Nanobody design against HypA

The target is HypA from Pseudomonadota, a nickel metallochaperone involved in hydrogenase maturation.

Target sequence: MHEAHLMKDFIHKIEQIAVQEKAKKVTSVRVWLGALTNMSSAHFMEHFMQSSVGTIAEGALVETVISTDFLDKNAQNIIIDSLEVDL

Starting nanobody sequence: DVQLVESGGGLVNPGGSLRLSCAASGRNSRFLIRGWFRQAPGKEREFVVAINVLGNTDDAVSLEGRFTISRDNAKNTVYLQINSLRPEDTAVYYCASLRKYRYHPRLTPEEVDYWGQGTLVTVSS

This is the structural model for those sequences.
């Protein structure tokens, strides 16, 4: 439930960037996983692949960075660390 | 082709303010990070400030928050507000643009996709 909300917001932000810049597709995304999310790289990638079907992010290459800083202000969130698009 | 055109440079007194503009035009002139660098005579080009498409900014700590960036998407233009000008701020100011998105939009000169021609800011004594 918490993970589904995080994934929905994550994909929504990717779409915001893509729409604002009139991108044709998202080619890669690097995600920063907050320490309190308790997400593994494999878990995130499986969920992202399923949730991105039908969106501009479908098929994007995914790279994860996992934080161990439980005091980070974003420790309960996932953040788009970087994003590449085709315009 | 892409063109980045800076304007707004000039001669100002110490303690004054300036607002620089950088308009982007041409095919594929949308960028996910826009920013400013500067180069004083005899020095390397240095990072000043940048903004990403979601509005996050990053500035050089040494500039003490005197440099503020903003973006007008309708005009495809970014602005640099420079306050409390000092003689050491004398430099050619260059706008810079990058097609990749990053959460922290700080740029290095090597990764910049397009540069403007520069606009000179001179702070008198």
């Amino acid at each position: 439930m918490h993970e589904a909300h995080l994934m929905k917001d994550f994909i929504h932000k990717i779409e915001q960037i893509a729409v604002q810049e009139k991108a044709k597709k998202v080619t890669s995304v690097r995600v920063w996983l907050g320490a309190l999310t308790n997400m593994s790289s494999a878990h995130f990638m499986e969920h992202f692949m399923q949730s991105s079907v039908g969106t501009i992010a479908e098929g994007a290459l995914v790279e994860t960075v996992i934080s161990t800083d439980f005091l980070d202000k974003n420790a309960q969130n996932i953040i788009i660390d970087s994003l590449e698009v085709d315009l | 082709d892409v063109q980045l055109v800076e304007s707004g440079g000039g001669l100002v007194n110490p303690g004054g303010s300036l607002r620089l503009s950088c308009a982007a035009s041409g095919r594929n002139s949308r960028f996910l990070i826009r920013g400013w660098f500067r180069q004083a005579p005899g020095k390397e080009r240095e990072f000043v400030v940048a903004i990403n498409v979601l509005g996050n900014t990053d500035d050089a700590v040494s500039l003490e928050g005197r440099f503020t960036i903003s973006r007008d998407n309708a005009k495809n233009t970014v602005y640099l507000q420079i306050n409390s000008l000092r003689p050491e701020d004398t430099a050619v100011y260059y706008c810079a643009s990058l097609r990749k998105y990053r959460y922290h939009p700080r740029l290095t000169p090597e990764e910049v996709d397009y540069w403007g021609q520069g606009t000179l800011v001179t702070v008198s004594s």

The site on HypA pairs a helix face, carrying K13, Q16, I17, Q20 and E21, with a strand that runs from I79 to V85. Along that strand, hydrophobic I79, I80, L83 and V85 are interspersed with D81, S82 and E84. Strand residue W32 and loop residues K22, N74 and L87 complete the site. Numbering is sequential along each chain and follows no antibody scheme. Every structure and binding outcome described here comes from computational prediction, with nothing measured.

The starting nanobody meets the helix with L32 of CDR1 and with V53 and L54 of CDR2. Its CDR3 residues K100, Y101, R102 and Y103 lie along the target strand.

1. R30L/Y103I is predicted to diminish binding greatly relative to the starting design. Before the change, binder R30 in CDR1 only grazes target E21, while Y103 in CDR3 rests against target I79 and D81 and shares a backbone hydrogen bond with D81. The variant cannot be placed reliably on HypA, so there are no new contacts to inspect. A short, branched isoleucine may cover this end of the strand less well than tyrosine, but the two changes are not separated here.

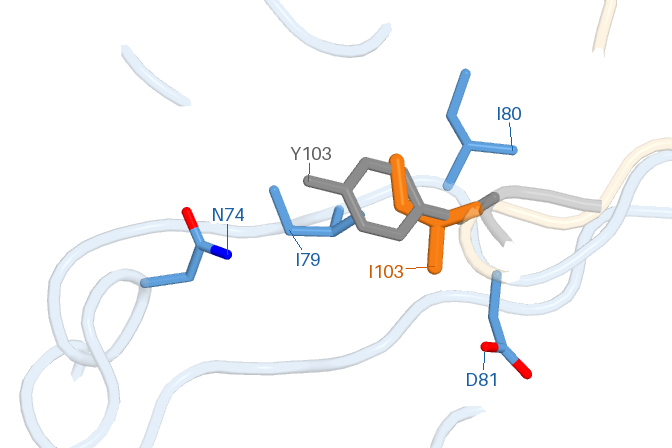
Y103I beside target N74, I79, I80 and D81, with the old side chain in gray, the new one in orange and target residues in blue. Throughout, dashed lines are the polar contacts of just the one model drawn; only those that persist from model to model count as bonds in the text.

2. With R99Y, the modelled interaction gets weaker. Arginine at this CDR3 position makes marginal contact with target L87, and tyrosine settles against that leucine more fully. An aromatic ring is a reasonable partner for leucine, so the contacts do not explain the loss. The starting design remains the best design so far.

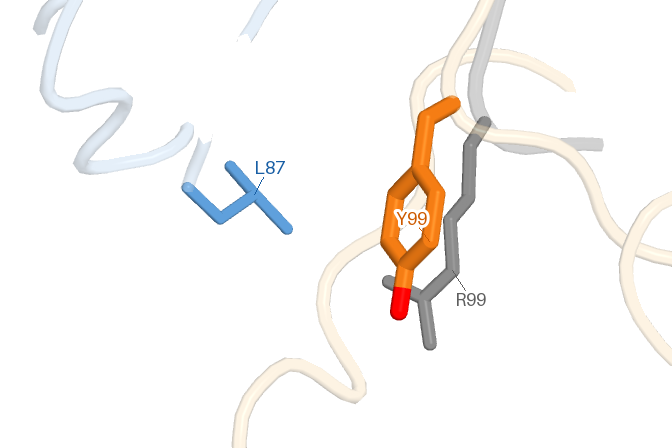
R99Y next to target L87.

3. F31G/L32R makes the modelled interaction much weaker. Of these two CDR1 residues, F31 brushes target E21 and L32 lies against I17 and E21 on the helix. No dependable binding arrangement emerges afterward. Glycine removes an aromatic side chain and may loosen the loop, while arginine brings a long, charged group near hydrophobic I17. Either could be responsible, and the chance of pairing arginine with E21 does not rescue the design.

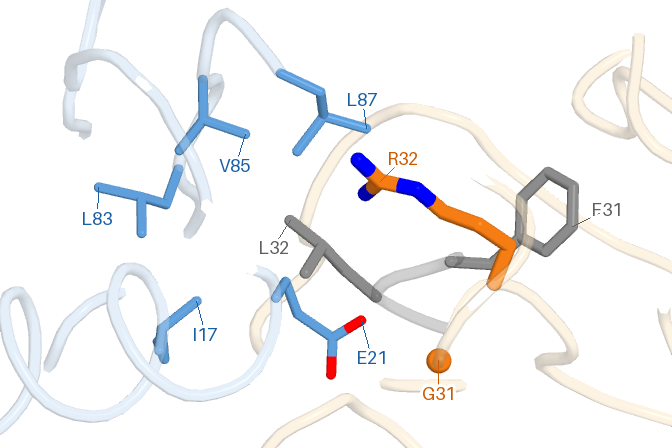
F31G/L32R laid onto the earlier design's pose, with target I17, E21, L83, V85 and L87.

4. For F31L/Y101F/R102H, the prediction is sharply diminished binding. In the starting design, binder Y101 spans both parts of the site, touching target I17 on the helix and I80, S82 and L83 on the strand, with a backbone hydrogen bond to L83. Its neighbor R102 leans on target S82, and F31 lightly touches E21. The variant's position on the target is uncertain. Phenylalanine keeps the ring of Y101 and loses only the hydroxyl, but with two other changes present, the cost of that loss cannot be isolated.

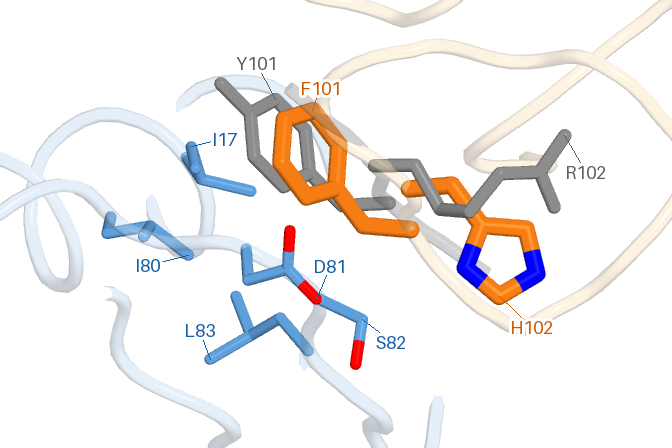
Y101F and R102H among target I17, I80, D81, S82 and L83.

5. L32A/R99Y is predicted to boost binding. Alanine gives up the contacts that binder L32 makes with target I17 and E21, while Y99 lies against V85 and L87, where arginine only grazes L87. Binder F31 now settles onto target I17, E21 and V85, and V53 eases away from I17.

Because R99Y alone is unfavorable in design 2, L32A is what makes the difference in the presence of Y99. A plausible reading is that the smaller side chain lets the rings of F31 and Y99 reach the hydrophobic surface around target V85. Both changes are carried forward.

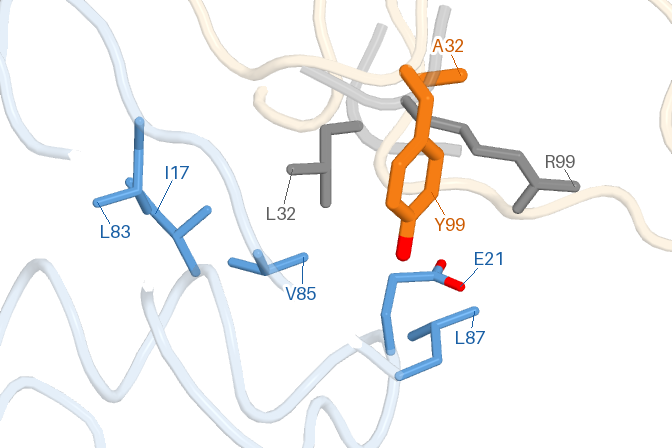
L32A/R99Y with target I17, E21, L83, V85 and L87.

6. The modelled interaction gets far weaker with V53G. In the best design so far, this CDR2 valine makes only light contact with target I17 and Q20, and glycine keeps no lasting contact. Binder R27 gains a contact with target L87 and R102 gains one with S82, but these do not compensate. The loss is larger than the valine's contacts would suggest, so its branched side chain may also help hold CDR2 in shape.

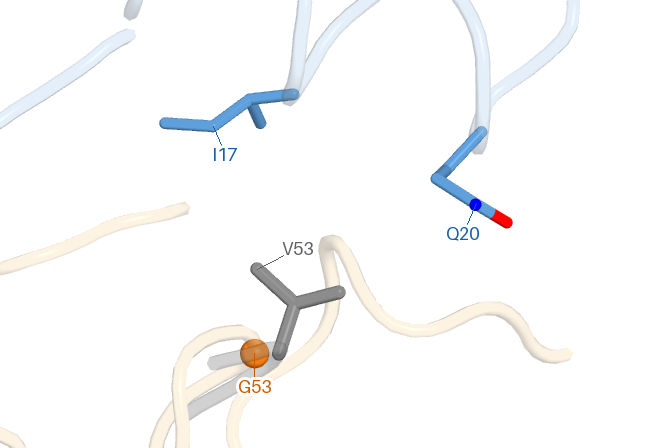
V53G near target I17 and Q20.

7. Y103G is predicted to diminish binding severely. The tyrosine covers target I79 and D81 and hydrogen bonds to the D81 backbone, whereas the glycine variant has no reliable placement. Glycine can in principle make the same backbone bond. This single change therefore suggests that the side chain matters too, either by covering the target or by keeping CDR3 extended along the strand.

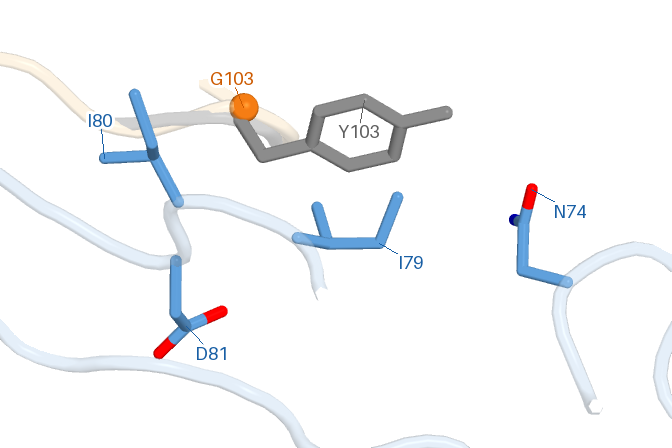
Y103G superimposed on the earlier design's pose, beside target N74, I79, I80 and D81.

8. With R30N, the modelled interaction gets stronger. The CDR1 arginine only skims target E21, and asparagine has no persistent target contact, so no new interaction explains the gain. A small polar residue may suit the loop better than a long, flexible one that contributes little at the interface. The best design so far now carries R30N/L32A/R99Y.

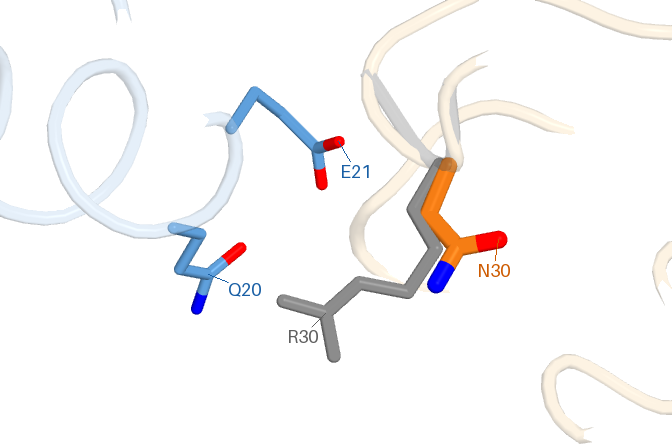
R30N near target Q20 and E21.

9. F31R/K100E/Y101W greatly weakens the modelled interaction. Beforehand, binder F31 sits against target I17, E21 and V85, K100 forms a salt bridge with E84, and Y101 bridges helix and strand. No convincing complex is predicted for the variant. Each change has a possible cost: arginine puts charge on a largely hydrophobic patch, glutamate faces the like charge of E84, and tryptophan may be too bulky for the tyrosine's space. Their shares of the loss are unknown.

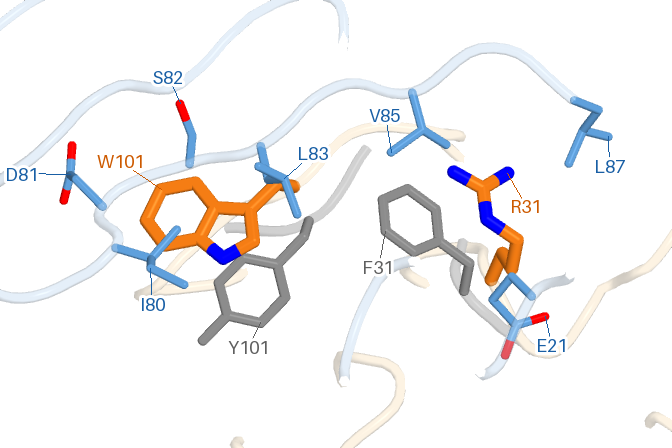
F31R and Y101W laid onto the earlier design's pose, with target E21, I80, D81, S82, L83, V85 and L87.

10. Predicted binding falls steeply with F31N/Y99W/Y101R. All three original residues are aromatic: binder F31 and Y99 share target V85, and Y101 contacts I17, I80, S82 and L83. The altered nanobody cannot be positioned with confidence. Replacing two rings with polar or charged groups probably suits this hydrophobic surface poorly, although the larger ring at position 99 could also contribute.

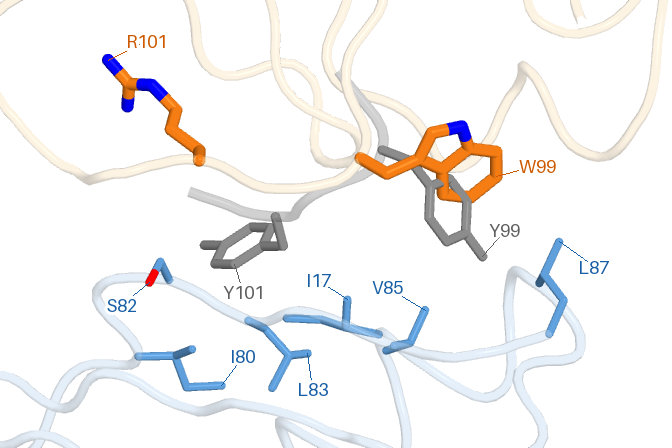
Y99W and Y101R overlaid on the earlier design's pose, with target I17, I80, S82, L83, V85 and L87.

11. S29T is predicted to diminish binding. In the best design so far, S29 of CDR1 hydrogen bonds to target E21, while threonine makes no stable contact with HypA. Threonine keeps the hydroxyl, but its extra methyl group may turn that hydroxyl away or shift the loop. Serine stays.

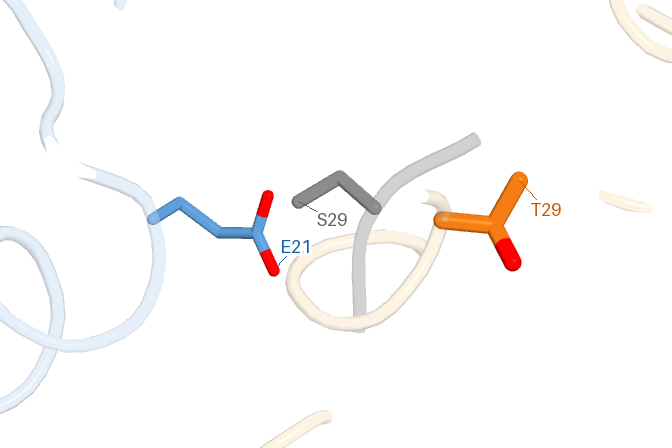
S29T beside target E21.

12. K100Y leaves the modelled interaction much weaker. The CDR3 lysine lies along target E84 and forms a salt bridge with it. Tyrosine loses both interactions and only brushes L83. As a single change, this points to the charge pair as an important part of the interface, one that a neutral ring cannot replace.

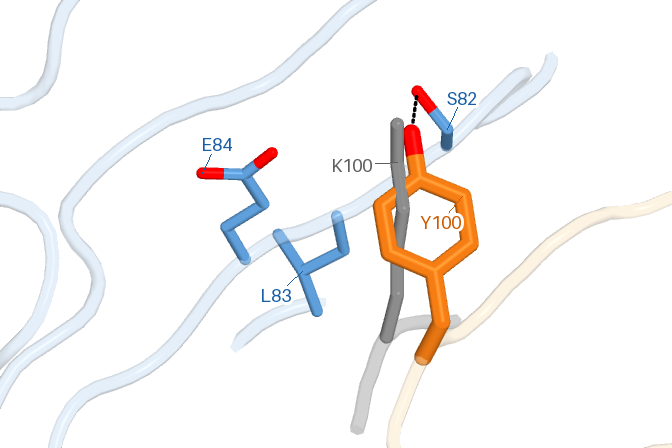
K100Y with target S82, L83 and E84.

13. A large drop in predicted binding follows R102P. The arginine has only glancing contact with target D81 and S82, yet the proline variant finds no dependable position. The likely reason lies in the backbone. Binder position 102 sits between Y101 and Y103, which hydrogen bond to the backbones of target L83 and D81. Proline restricts backbone geometry and lacks an amide hydrogen, so it could distort this short strand pairing.

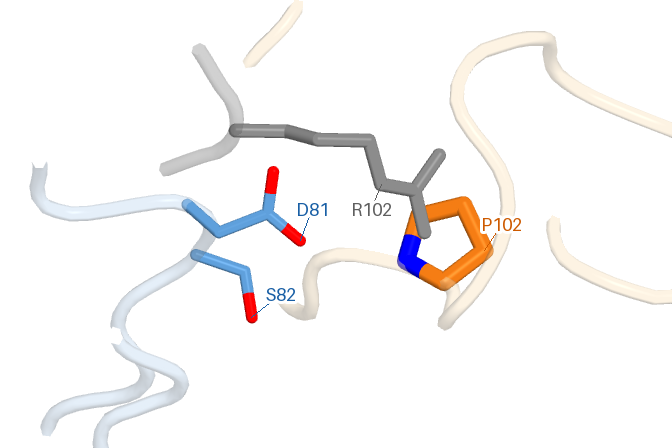
R102P placed on the earlier design's pose, next to target D81 and S82.

14. With F31Y/Y99I/K100H, the modelled interaction gets far weaker. The changes affect the contacts of binder F31 with target I17, E21 and V85, of Y99 with V85, and of K100 with E84. The resulting complex is too uncertain to read. Histidine is shorter than lysine and mostly uncharged at neutral pH, so a lost salt bridge would agree with design 12, but neither of the other changes can be excluded.

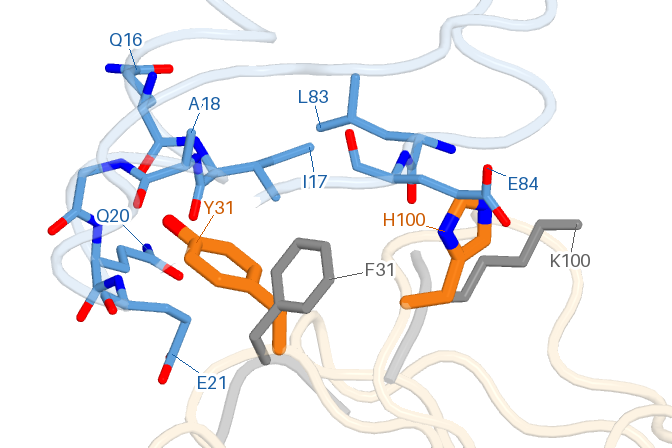
F31Y and K100H laid onto the earlier design's pose, with target Q16 through E21, L83 and E84.

15. Y99I/Y103R is predicted to boost binding. Binder R103 retains the tyrosine's contacts with target I79 and D81, including the backbone hydrogen bond, and adds a salt bridge with D81. At position 99, contact moves from target V85 to L87. Elsewhere, binder V53 gains a contact with E21, and S29 loses its hydrogen bond to that residue.

Arginine plausibly suits this end of the strand because its aliphatic stem can cover I79 while its charged tip meets D81. The gain belongs to the pair, however, since neither change is tested alone. Both join R30N and L32A in the best design so far.

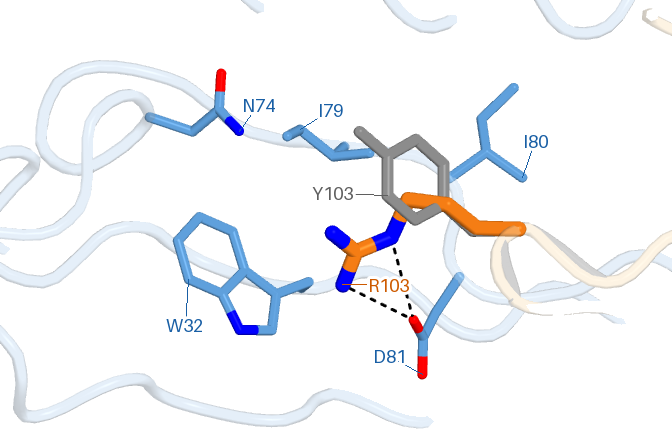
Y103R among target W32, N74, I79, I80 and D81.

16. The modelled interaction gets stronger with I99Y/R102L/E111Q. These CDR3 changes do little to their own contacts. Tyrosine rests on target L87 as isoleucine does, leucine grazes D81 and S82 as arginine does, and position 111 has no steady contact in either form. The visible shift is in CDR1, where binder N30 now meets target E21 and K22, A32 meets E21, and F31 loses its packing against I17, E21 and V85.

The contacts do not show which change helps. Leucine, unlike proline, is compatible with an extended backbone, and removing two charges may alter how the loops sit together. All three changes are kept.

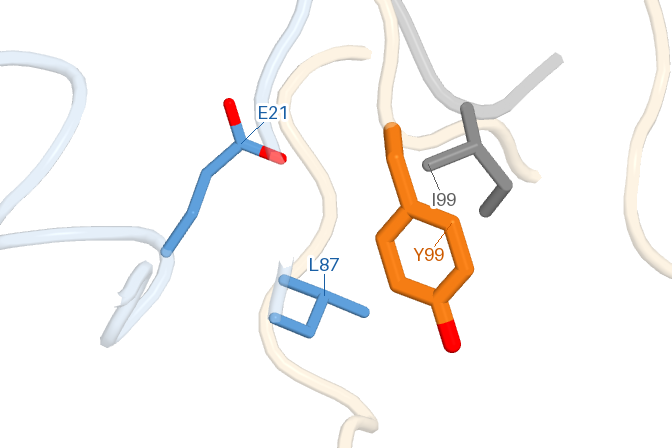
I99Y with target E21 and L87.

Design 16 is the best overall and is predicted to bind much more strongly than the starting nanobody, with a confidently modelled interface. Its net changes are R30N/L32A/R99Y/R102L/Y103R/E111Q.

Final sequence: DVQLVESGGGLVNPGGSLRLSCAASGRNSNFAIRGWFRQAPGKEREFVVAINVLGNTDDAVSLEGRFTISRDNAKNTVYLQINSLRPEDTAVYYCASLYKYLRHPRLTPEQVDYWGQGTLVTVSS

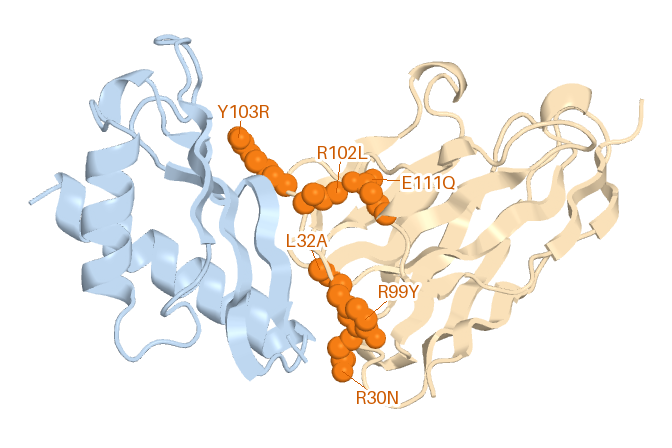
The whole final complex, with HypA in pale blue, the nanobody in pale orange and side chains that differ from the start as orange spheres.

Against HypA, the predictions favor a CDR3 that runs along the target strand, with backbone hydrogen bonds from binder positions 101 and 103 to target L83 and D81. Positive side chains face the strand's acids, K100 opposite E84 and R103 opposite D81, although tyrosine also serves at 103. Between them, Y101 links target I17 to I80, S82 and L83. Every design that replaces it fares much worse, though always with other changes present. Position 102 accepts arginine or leucine.

Around this core, the predictions favor tyrosine or isoleucine at binder position 99 against target L87, with tyrosine helping only when accompanied by the small alanine at 32. On the helix side, they favor hydrophobic V53 and L54 near target I17, asparagine at 30, and serine over threonine at 29. They disfavor glycine at 53 or 103, proline at 102, and loss of the positive charge at 100.